Scientist: The target is a response regulator receiver protein from Solibacteraceae, with this sequence: MPKILLAEDNPADVYLIRTALDEHGVKVPLQVAADGREVLQILYQQALLPEPQLKLIILDLNLPRHDGIEILQRLNETKALADIPVVVLTSSDSPRDRIAATELGVSRILRKPSNLEQFLSLGAIFKEILGEAKAESGTN

The starting nanobody, numbered sequentially rather than by an antibody scheme, is: EVQLVESGGGLVQAGGSLGLSCSASGLTYGFLASGWYRQAPGKQREFVARIRRNGDTEYADTVKGRFTISRDNAKNTVYLQMNSLKPEDTAVYYCSSKLNADTEYWGQGTLVTVSS

In silico complex, binder last:
Amino acid sequence: MPKILLAEDNPADVYLIRTALDEHGVKVPLQVAADGREVLQILYQQALLPEPQLKLIILDLNLPRHDGIEILQRLNETKALADIPVVVLTSSDSPRDRIAATELGVSRILRKPSNLEQFLSLGAIFKEILGEAKAESGTN
Amino acid sequence: EVQLVESGGGLVQAGGSLGLSCSASGLTYGFLASGWYRQAPGKQREFVARIRRNGDTEYADTVKGRFTISRDNAKNTVYLQMNSLKPEDTAVYYCSSKLNADTEYWGQGTLVTVSS
């Protein structure tokens, strides 16, 4: 069962995020959802478990089907999932989106970097929020 | 490095009110939960109030109706409004914030003294 949900429809960004996680020693199972309907279905399945297995959600606010703010609202309304940290990763500088996500209690709001080195450095942020015990579960 | 700094402690008369704040620095935040604990002289630390990421709040029975926890996510600050204070509320108040399942940060505490 996945420990990280990545809500991202851009395959290049998915690759970069996987690489950033790998470079920082985060080896836990990652599931990708390319649109908001897939995200909500995965969250619904997690909420049915006796104990949710997701430990981190990385969310692009600009997803097809359901926007990211709607997903955050649904997440907060689901008590079983309320303690899962969320990192927003977005191309937008919109103050409105930043304010809304902040009020909904996300751990970080990050703008997608334009160069590879900066993008890969995001892995450290993901690792910090995930916690060392979870980040090390897949290593020798 | 995450640091939590409490402020607002002091001396107050019984029946009075006092507001505490806890600011987080060094940071990445949205915490999963933030809260307040207190420790009176010679006693074990006890839970006072908690606010979770989704906004749900919890209170110890001894403070329900008198204390209110709140937060300002934009400022990374958590508040404890204490009303109808009693001498038994005298304690060092500590804030805590849980970053993830394994990591919890604590402030150094602020003293609240309630005189009769």
């Amino acid at each position: 069962m996945p420990k990280i949900l990545l809500a991202e429809d851009n395959p290049a960004d998915v690759y970069l995020i996987r690489t950033a996680l790998d470079e920082h020693g985060v080896k836990v199972p990652l599931q990708v959802a390319a649109d908001g309907r897939e995200v909500l279905q995965i969250l619904y399945q997690q909420a049915l478990l006796p104990e949710p297995q997701l430990k981190l959600i990385i969310l692009d606010l600009n997803l097809p089907r359901h926007d990211g703010i709607e997903i955050l609202q649904r997440l907060n309304e689901t008590k079983a999932l309320a303690d899962i940290p969320v990192v927003v990763l977005t191309s937008s500088d919109s103050p409105r989106d930043r304010i809304a996500a902040t009020e909904l209690g996300v751990s970080r709001i990050l703008r997608k970097p334009s160069n590879l080195e900066q993008f890969l450095s995001l892995g450290a942020i993901f690792k910090e929020i995930l916690g060392e015990a979870k980040a090390e579960s897949g290593t020798n | 490095e995450v640091q939590l700094v409490e402020s607002g402690g002091g001396l107050v008369q019984a029946g009075g009110s006092l507001g505490l704040s806890c600011s987080a620095s060094g940071l990445t935040y949205g915490f999963l939960a933030s809260g307040w604990y207190r420790q009176a002289p010679g006693k074990q630390r006890e839970f006072v109030a908690r606010i979770r990421r989704n906004g749900d709040t919890e209170y110890a029975d001894t403070v329900k109706g008198r204390f209110t926890i709140s937060r300002d996510n934009a400022k990374n600050t958590v508040y404890l409004q204490m009303n109808s204070l009693k001498p038994e509320d005298t304690a060092v108040y500590y804030c805590s914030s849980k970053l993830n399942a394994d990591t919890e940060y604590w402030g150094q505490g602020t003293l609240v003294t309630v005189s009769s």

Colleague: All structures and outcomes here come from a prediction model, so real binding may differ.

Scientist: What happens with T28K and L32I, in the binder's CDR1 loop?

Colleague: Thr28 grazes target Ser107 and Arg108, while Leu32 rests against Asp83 and Pro85. With both substitutions, predicted affinity rises, and this candidate becomes the incumbent. The new side chains keep the same partners, and binder framework residue Asn73 gains a hydrogen bond to the target's Glu103 backbone. The fit may shift subtly, but neither substitution can be credited alone.

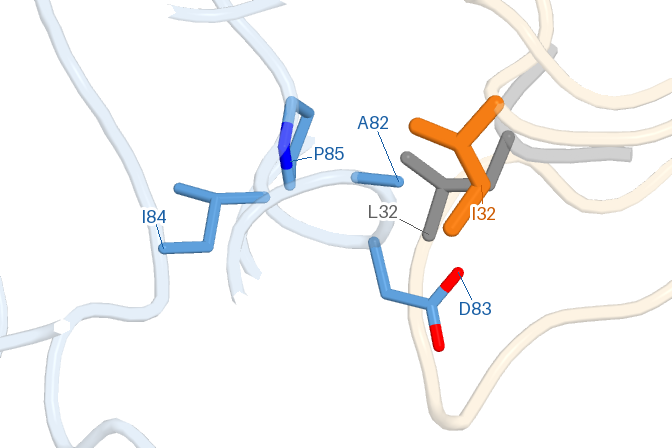
L32I beside target Asp83 and Pro85, with the old side chain gray, the new one orange and target residues blue. The close-ups each come from a single predicted structure, whose polar contacts are dashed; some don't hold up in repeat predictions, and the text doesn't count them.

Scientist: How about I32P, with D102N in CDR3?

Colleague: Ile32 lies against target Asp83 and Pro85, and Asp102 has no lasting contact. The predicted effect is negative. Asn102 reaches target Lys134, but Pro32 loses its partners, and binder Arg53 shifts from Leu81 and Ala82 toward Asp83. Proline's constrained backbone may disturb the loop.

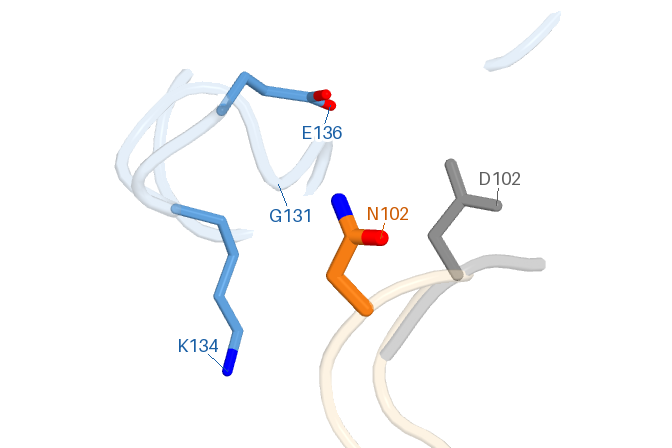
D102N with target Gly131, Lys134 and Glu136.

Scientist: And Y29H with N100L?

Colleague: Tyr29, in CDR1, sits against target Arg108, Glu128 and Ile129 and hydrogen-bonds to Glu128. Asn100, in CDR3, hydrogen-bonds to the Ile129 backbone. Predicted affinity falls sharply, and the model cannot place the binder reliably. Histidine is smaller than tyrosine and leucine's side chain cannot hydrogen-bond, so either could be responsible.

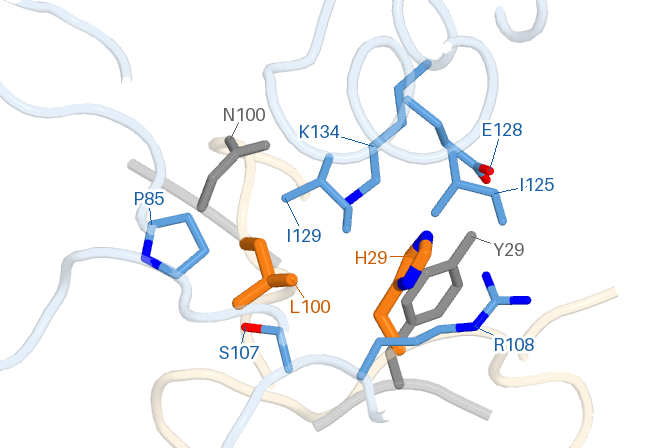
Y29H and N100L with target Arg108, Glu128 and Ile129.

Scientist: What do L27F and F31L do?

Colleague: Both sit in CDR1, where Leu27 brushes target Glu128 and Phe31 brushes Gly105. The pair is predicted to impair binding. Neither replacement holds a contact, though the loss of such faint touches hardly explains the result.

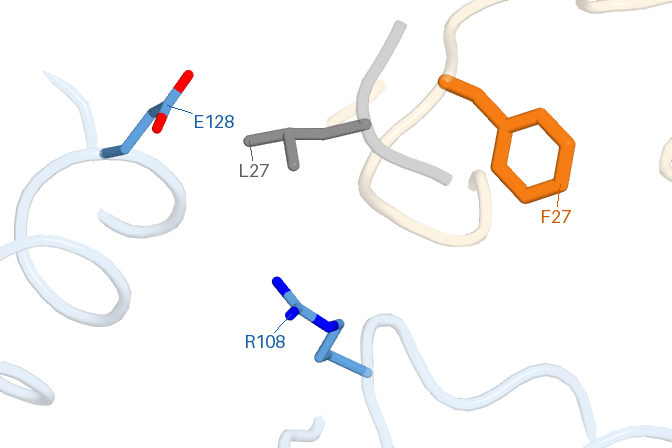
L27F near target Arg108 and Glu128.

Scientist: What about Y29M alone?

Colleague: It replaces the tyrosine that meets target Arg108, Glu128 and Ile129. The predicted effect is strongly negative, with no dependable binding arrangement. This isolates position 29: a flexible, hydrophobic methionine apparently cannot stand in for a flat ring with a hydroxyl that can bond to Glu128.

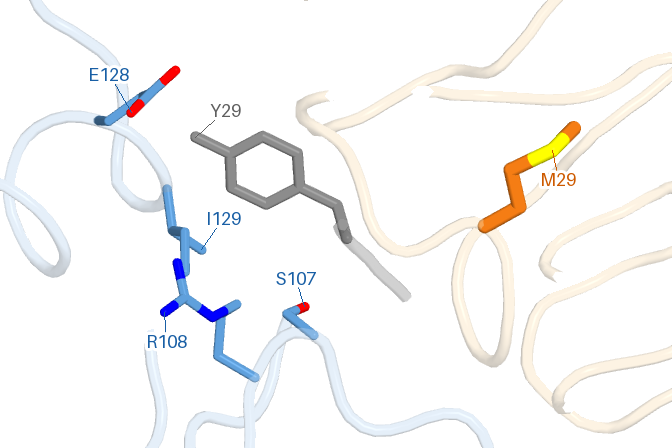
Y29M overlaid on the earlier design's pose, with target Arg108, Glu128 and Ile129.

Scientist: Suppose G30L is combined with D102N?

Colleague: Gly30, in CDR1, makes a backbone-to-backbone hydrogen bond with target Ser107, while Asp102 holds nothing steadily. This candidate is predicted to improve binding and takes over as incumbent. Leu30 keeps that bond and settles against target Gly105, and Asn102 hydrogen-bonds to the Gly131 backbone. Leucine plausibly covers surface that glycine leaves bare, though either substitution could supply the gain.

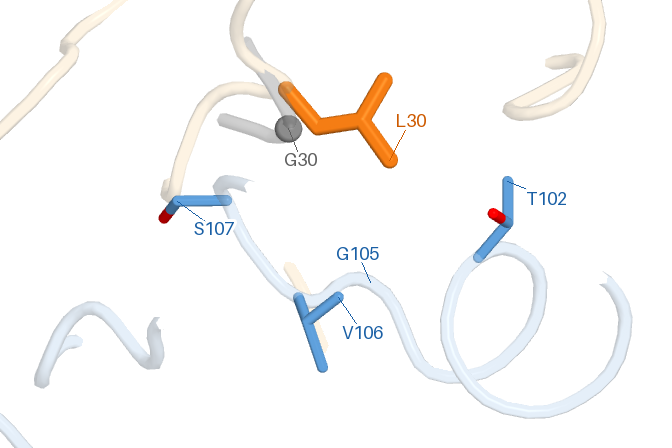
G30L with target Thr102, Gly105, Val106 and Ser107.

Scientist: Where do R53N and N100Y lead?

Colleague: Arg53, in CDR2, hydrogen-bonds to target Asn76 and the backbones of Leu81, Ala82 and Ile84, and touches Ala82 and Gly105. Asn100 bonds to the Glu128 and Ile129 backbones. Predicted affinity falls steeply, leaving the binder's placement uncertain. Asparagine is probably too short to reproduce arginine's network, and tyrosine may be too bulky at 100.

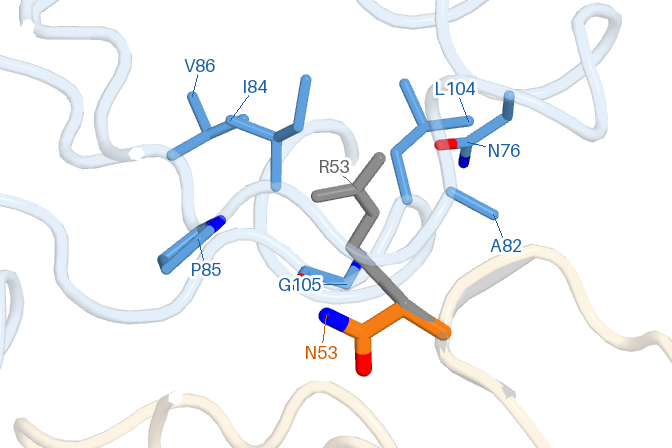
R53N overlaid on the earlier design's pose, with target Asn76, Ala82, Ile84 and Gly105.

Scientist: What comes of L27Y?

Colleague: Leu27 has no persistent target contact in the incumbent. The predicted effect is positive, so Tyr27 is carried forward. It only skims target Glu128, while binder Arg53 gains contact with Leu75. The benefit belongs to this substitution, but may be indirect, perhaps through the shape of CDR1.

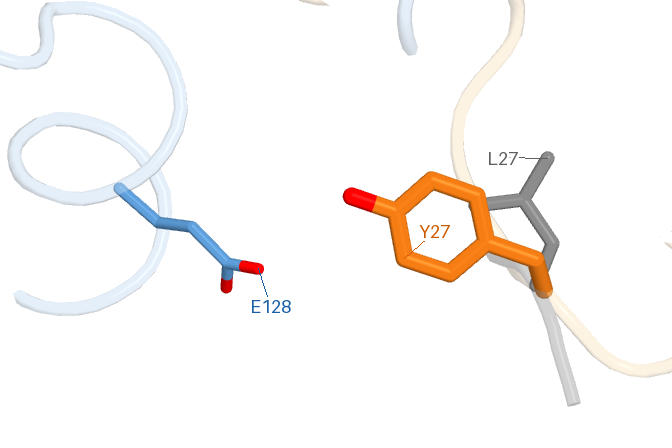
L27Y near target Glu128.

Scientist: And R53N paired with N100Q?

Colleague: Arg53 touches target Leu75, Ala82 and Gly105 and bonds to Asn76 and the Leu81 and Ile84 backbones. Asn100 bonds to the Ile129 backbone. This is predicted to impair binding severely, and no trustworthy pose emerges. Glutamine keeps the amide at 100, which casts suspicion on losing Arg53, although its extra length could also matter.

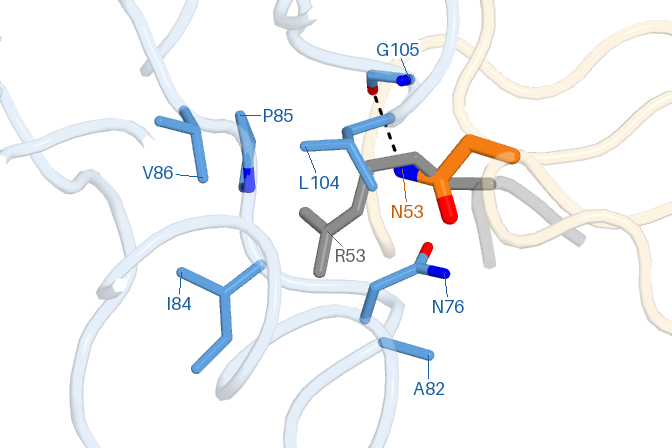
R53N with target Asn76, Ala82, Ile84 and Gly105.

Scientist: How does the binder fare with L30Y and R52E?

Colleague: Leu30 meets target Gly105 and bonds to the Ser107 backbone, and Arg52, in CDR2, forms a salt bridge with Asp83. Predicted affinity falls a long way. Tyr30 keeps the backbone bond and spreads over target Thr102, Val106 and Ser107, but Glu52 has no partner. Binder Lys98 pairs with Asp83 instead. Putting a negative charge near that aspartate is a likely cost, and the larger ring may contribute.

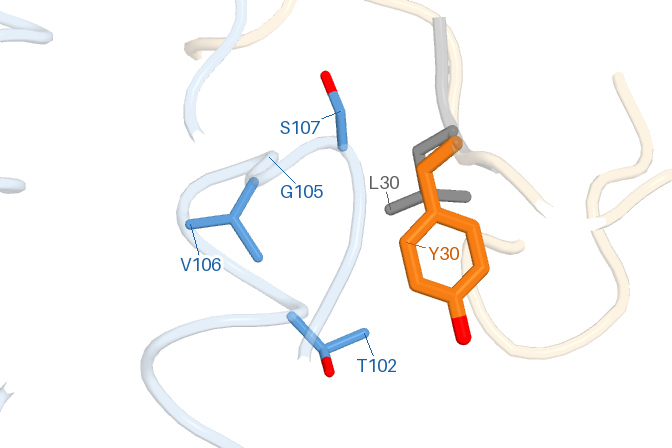
L30Y with target Thr102, Gly105, Val106 and Ser107.

Scientist: What does I32V do on its own?

Colleague: Ile32 contacts target Asp83 and Pro85. Predicted affinity is essentially unchanged, and the incumbent keeps isoleucine. Valine touches the same residues, with some reshuffling elsewhere, so isoleucine's extra carbon seems dispensable.

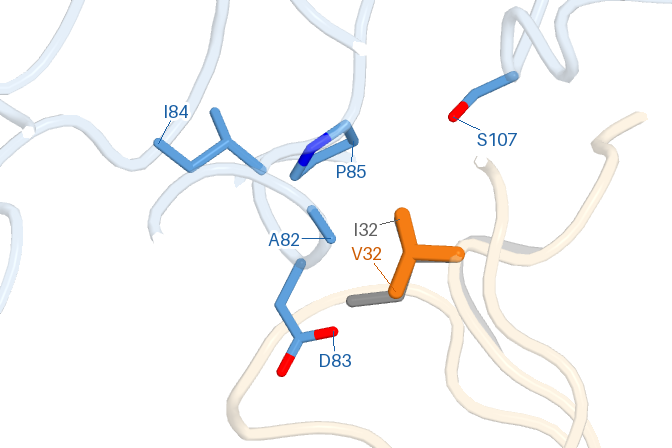
I32V beside target Asp83 and Pro85.

Scientist: What about Y29R with D56Q?

Colleague: Tyr29 now nestles among target Arg108, Ile125, Glu128 and Ile129, still bonding to Glu128. Asp56, in CDR2, is in faint contact with Lys79. The predicted effect is heavily negative, and the model finds no convincing complex. Arginine could in principle pair with Glu128, but it lacks the ring and brings positive charge near Arg108. The part played by D56Q is unresolved.

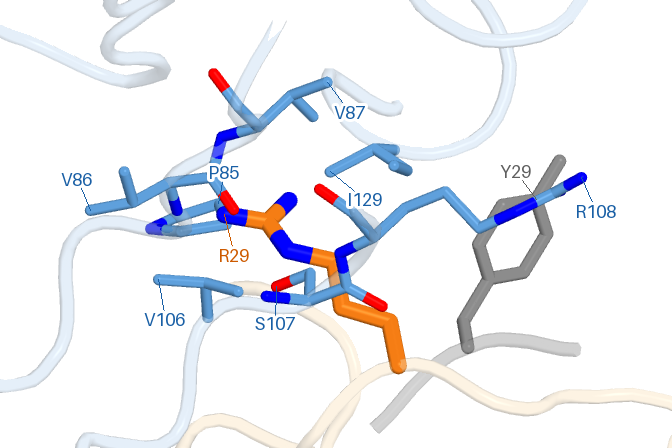
Y29R overlaid on the earlier design's pose, with target Ser107, Arg108 and Ile129.

Scientist: And Y27D together with L99Y?

Colleague: Tyr27 skims target Glu128, and Leu99, in CDR3, leans on Glu128 and Ile129. Together they are predicted to impair binding greatly. Tyr99 keeps those partners, but Asp27 makes no stable contact, binder Lys28 leaves target Arg108, and Tyr29 loses Ile125. Glu128 may repel the aspartate, or the bigger residue at 99 may displace CDR1.

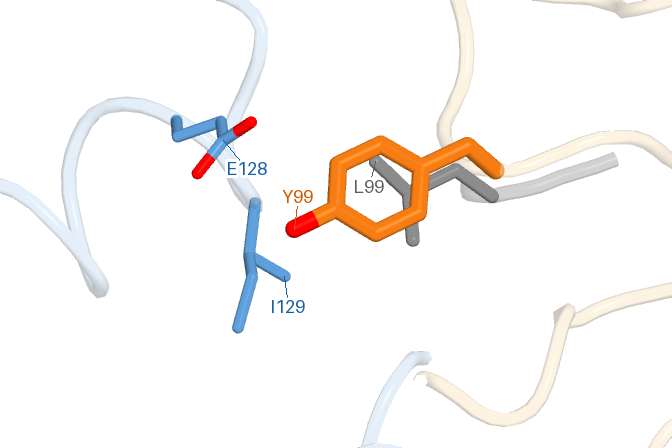
L99Y with target Glu128 and Ile129.

Scientist: What follows from K28T and L30S?

Colleague: Lys28 lies against target Arg108 despite their like charges, and Leu30 has its Gly105 contact and Ser107 backbone bond. Predicted affinity falls. Thr28 only grazes Ser107 and Arg108, while Ser30 touches Gly105 but loses the bond. Binder Tyr29 and Arg53 also lose Ile125 and Leu75, respectively. The smaller side chains may seat the loop less firmly, outweighing any relief from repulsion.

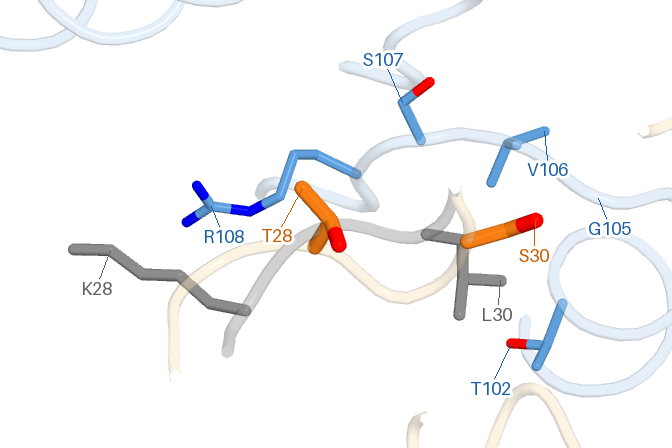
K28T and L30S with target Gly105, Ser107 and Arg108.

Scientist: How about Y29K and R53P?

Colleague: Tyr29 occupies the patch around target Glu128 and Ile129, and Arg53 bonds to Asn76 and the nearby backbone. The predicted effect is severely negative, with no credible placement. Lysine has no ring and proline cannot donate hydrogen bonds, so both sets of contacts probably suffer.

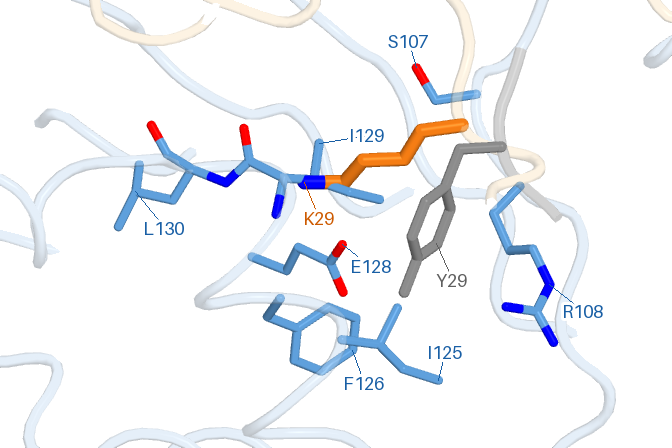
Y29K overlaid on the earlier design's pose, with target Arg108, Ile125, Glu128 and Ile129.

Scientist: What if Y29H comes with L30F?

Colleague: Tyr29 bonds to target Glu128 and reaches Ile125, while Leu30 covers Gly105. Predicted affinity falls substantially. His29 stays against Arg108, Glu128 and Ile129, but bonds to Arg108 instead and misses Ile125. Phe30 retains the Ser107 backbone bond and touches Thr102, Val106 and Ser107. As with Tyr30, binder Lys28 loses Arg108, hinting that a ring at 30 shifts the loop. Histidine may also fill the tyrosine's site poorly.

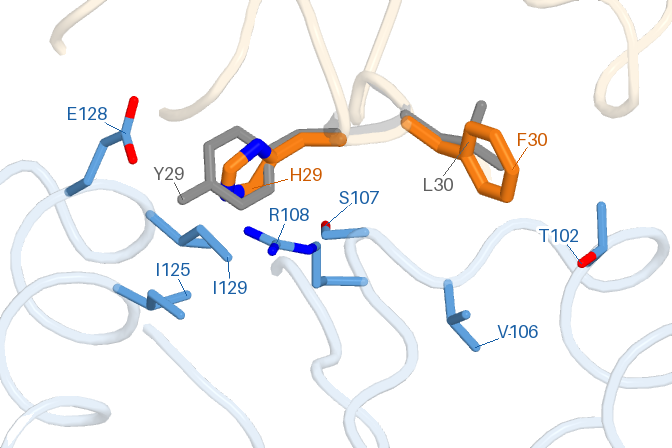
Y29H and L30F with target Thr102, Ser107, Arg108, Glu128 and Ile129.

Scientist: And Y29F with N100D?

Colleague: Tyr29 hydrogen-bonds to target Glu128, and Asn100 to the Ile129 backbone. The combination is predicted to impair binding drastically, and the pose becomes unreliable. Phenylalanine lacks the hydroxyl, while aspartate lacks the amide donor and adds negative charge near Glu128. Both bonds may be lost, so this does not establish that the hydroxyl alone is essential.

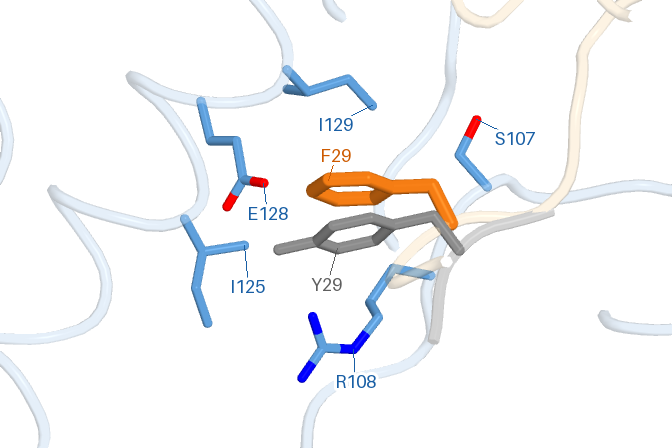
Y29F with target Arg108, Ile125, Glu128 and Ile129.

Scientist: What happens with L99F and N100Q?

Colleague: Leu99 rests on target Glu128 and Ile129, and Asn100 bonds to the Ile129 backbone. The predicted effect is strongly negative. Phe99 loses its hold, Gln100 bonds to the Glu128 backbone instead, and binder Arg53 loses Leu75, Leu81 and Ala82. Larger residues in CDR3 may tilt the whole binder.

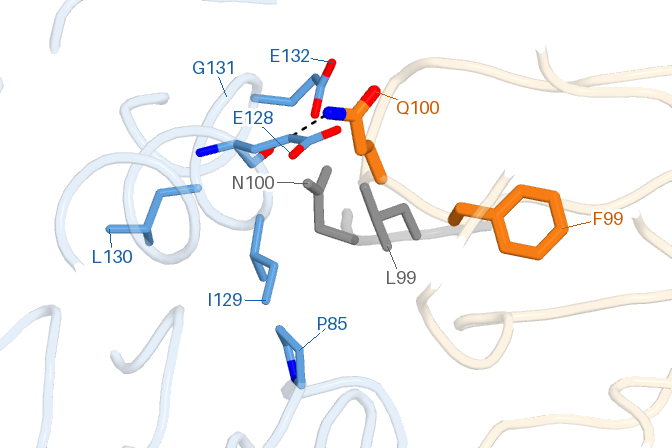
L99F and N100Q with target Pro85, Glu128 and Ile129.

Scientist: Which design comes out best overall?

Colleague: The incumbent carrying L27Y, T28K, G30L, L32I and D102N. Its predicted affinity is far above the start's, and its interface is modelled with confidence. Its sequence is: EVQLVESGGGLVQAGGSLGLSCSASGYKYLFIASGWYRQAPGKQREFVARIRRNGDTEYADTVKGRFTISRDNAKNTVYLQMNSLKPEDTAVYYCSSKLNANTEYWGQGTLVTVSS

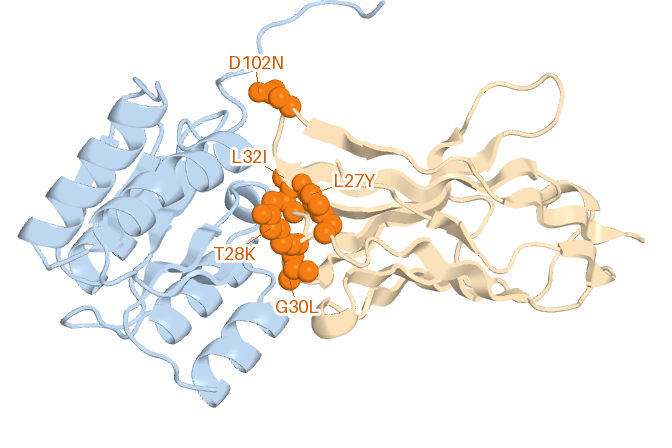
The whole final complex, with the target pale blue, the binder pale orange and side chains that differ from the start as orange spheres.

Scientist: So what does this target want from a binder?

Colleague: The predictions favor tyrosine at binder position 29, set among target Arg108, Ile125, Glu128 and Ile129 and bonded to Glu128. They favor arginine at 53, long enough to reach Asn76 and the neighboring backbone, and arginine at 52 opposite Asp83. Leu99 and Asn100 suit the surface around Ile129, and Asn54 and Asn73 add hydrogen bonds at Asn76 and Thr102.

In CDR1, they favor leucine at 30 with its backbone bond to Ser107, isoleucine or valine at 32 against Pro85, and tyrosine at 27, which seems to act indirectly. Lys28 and Asn102 accompany predicted gains without being isolated.

The clearest thing to avoid is replacing Tyr29. The predictions also disfavor replacing Arg53 or Asn100, proline at 32, acidic residues at 27 or 52, and aromatic rings at 30 or 99, though these lessons rest on paired substitutions and are less certain.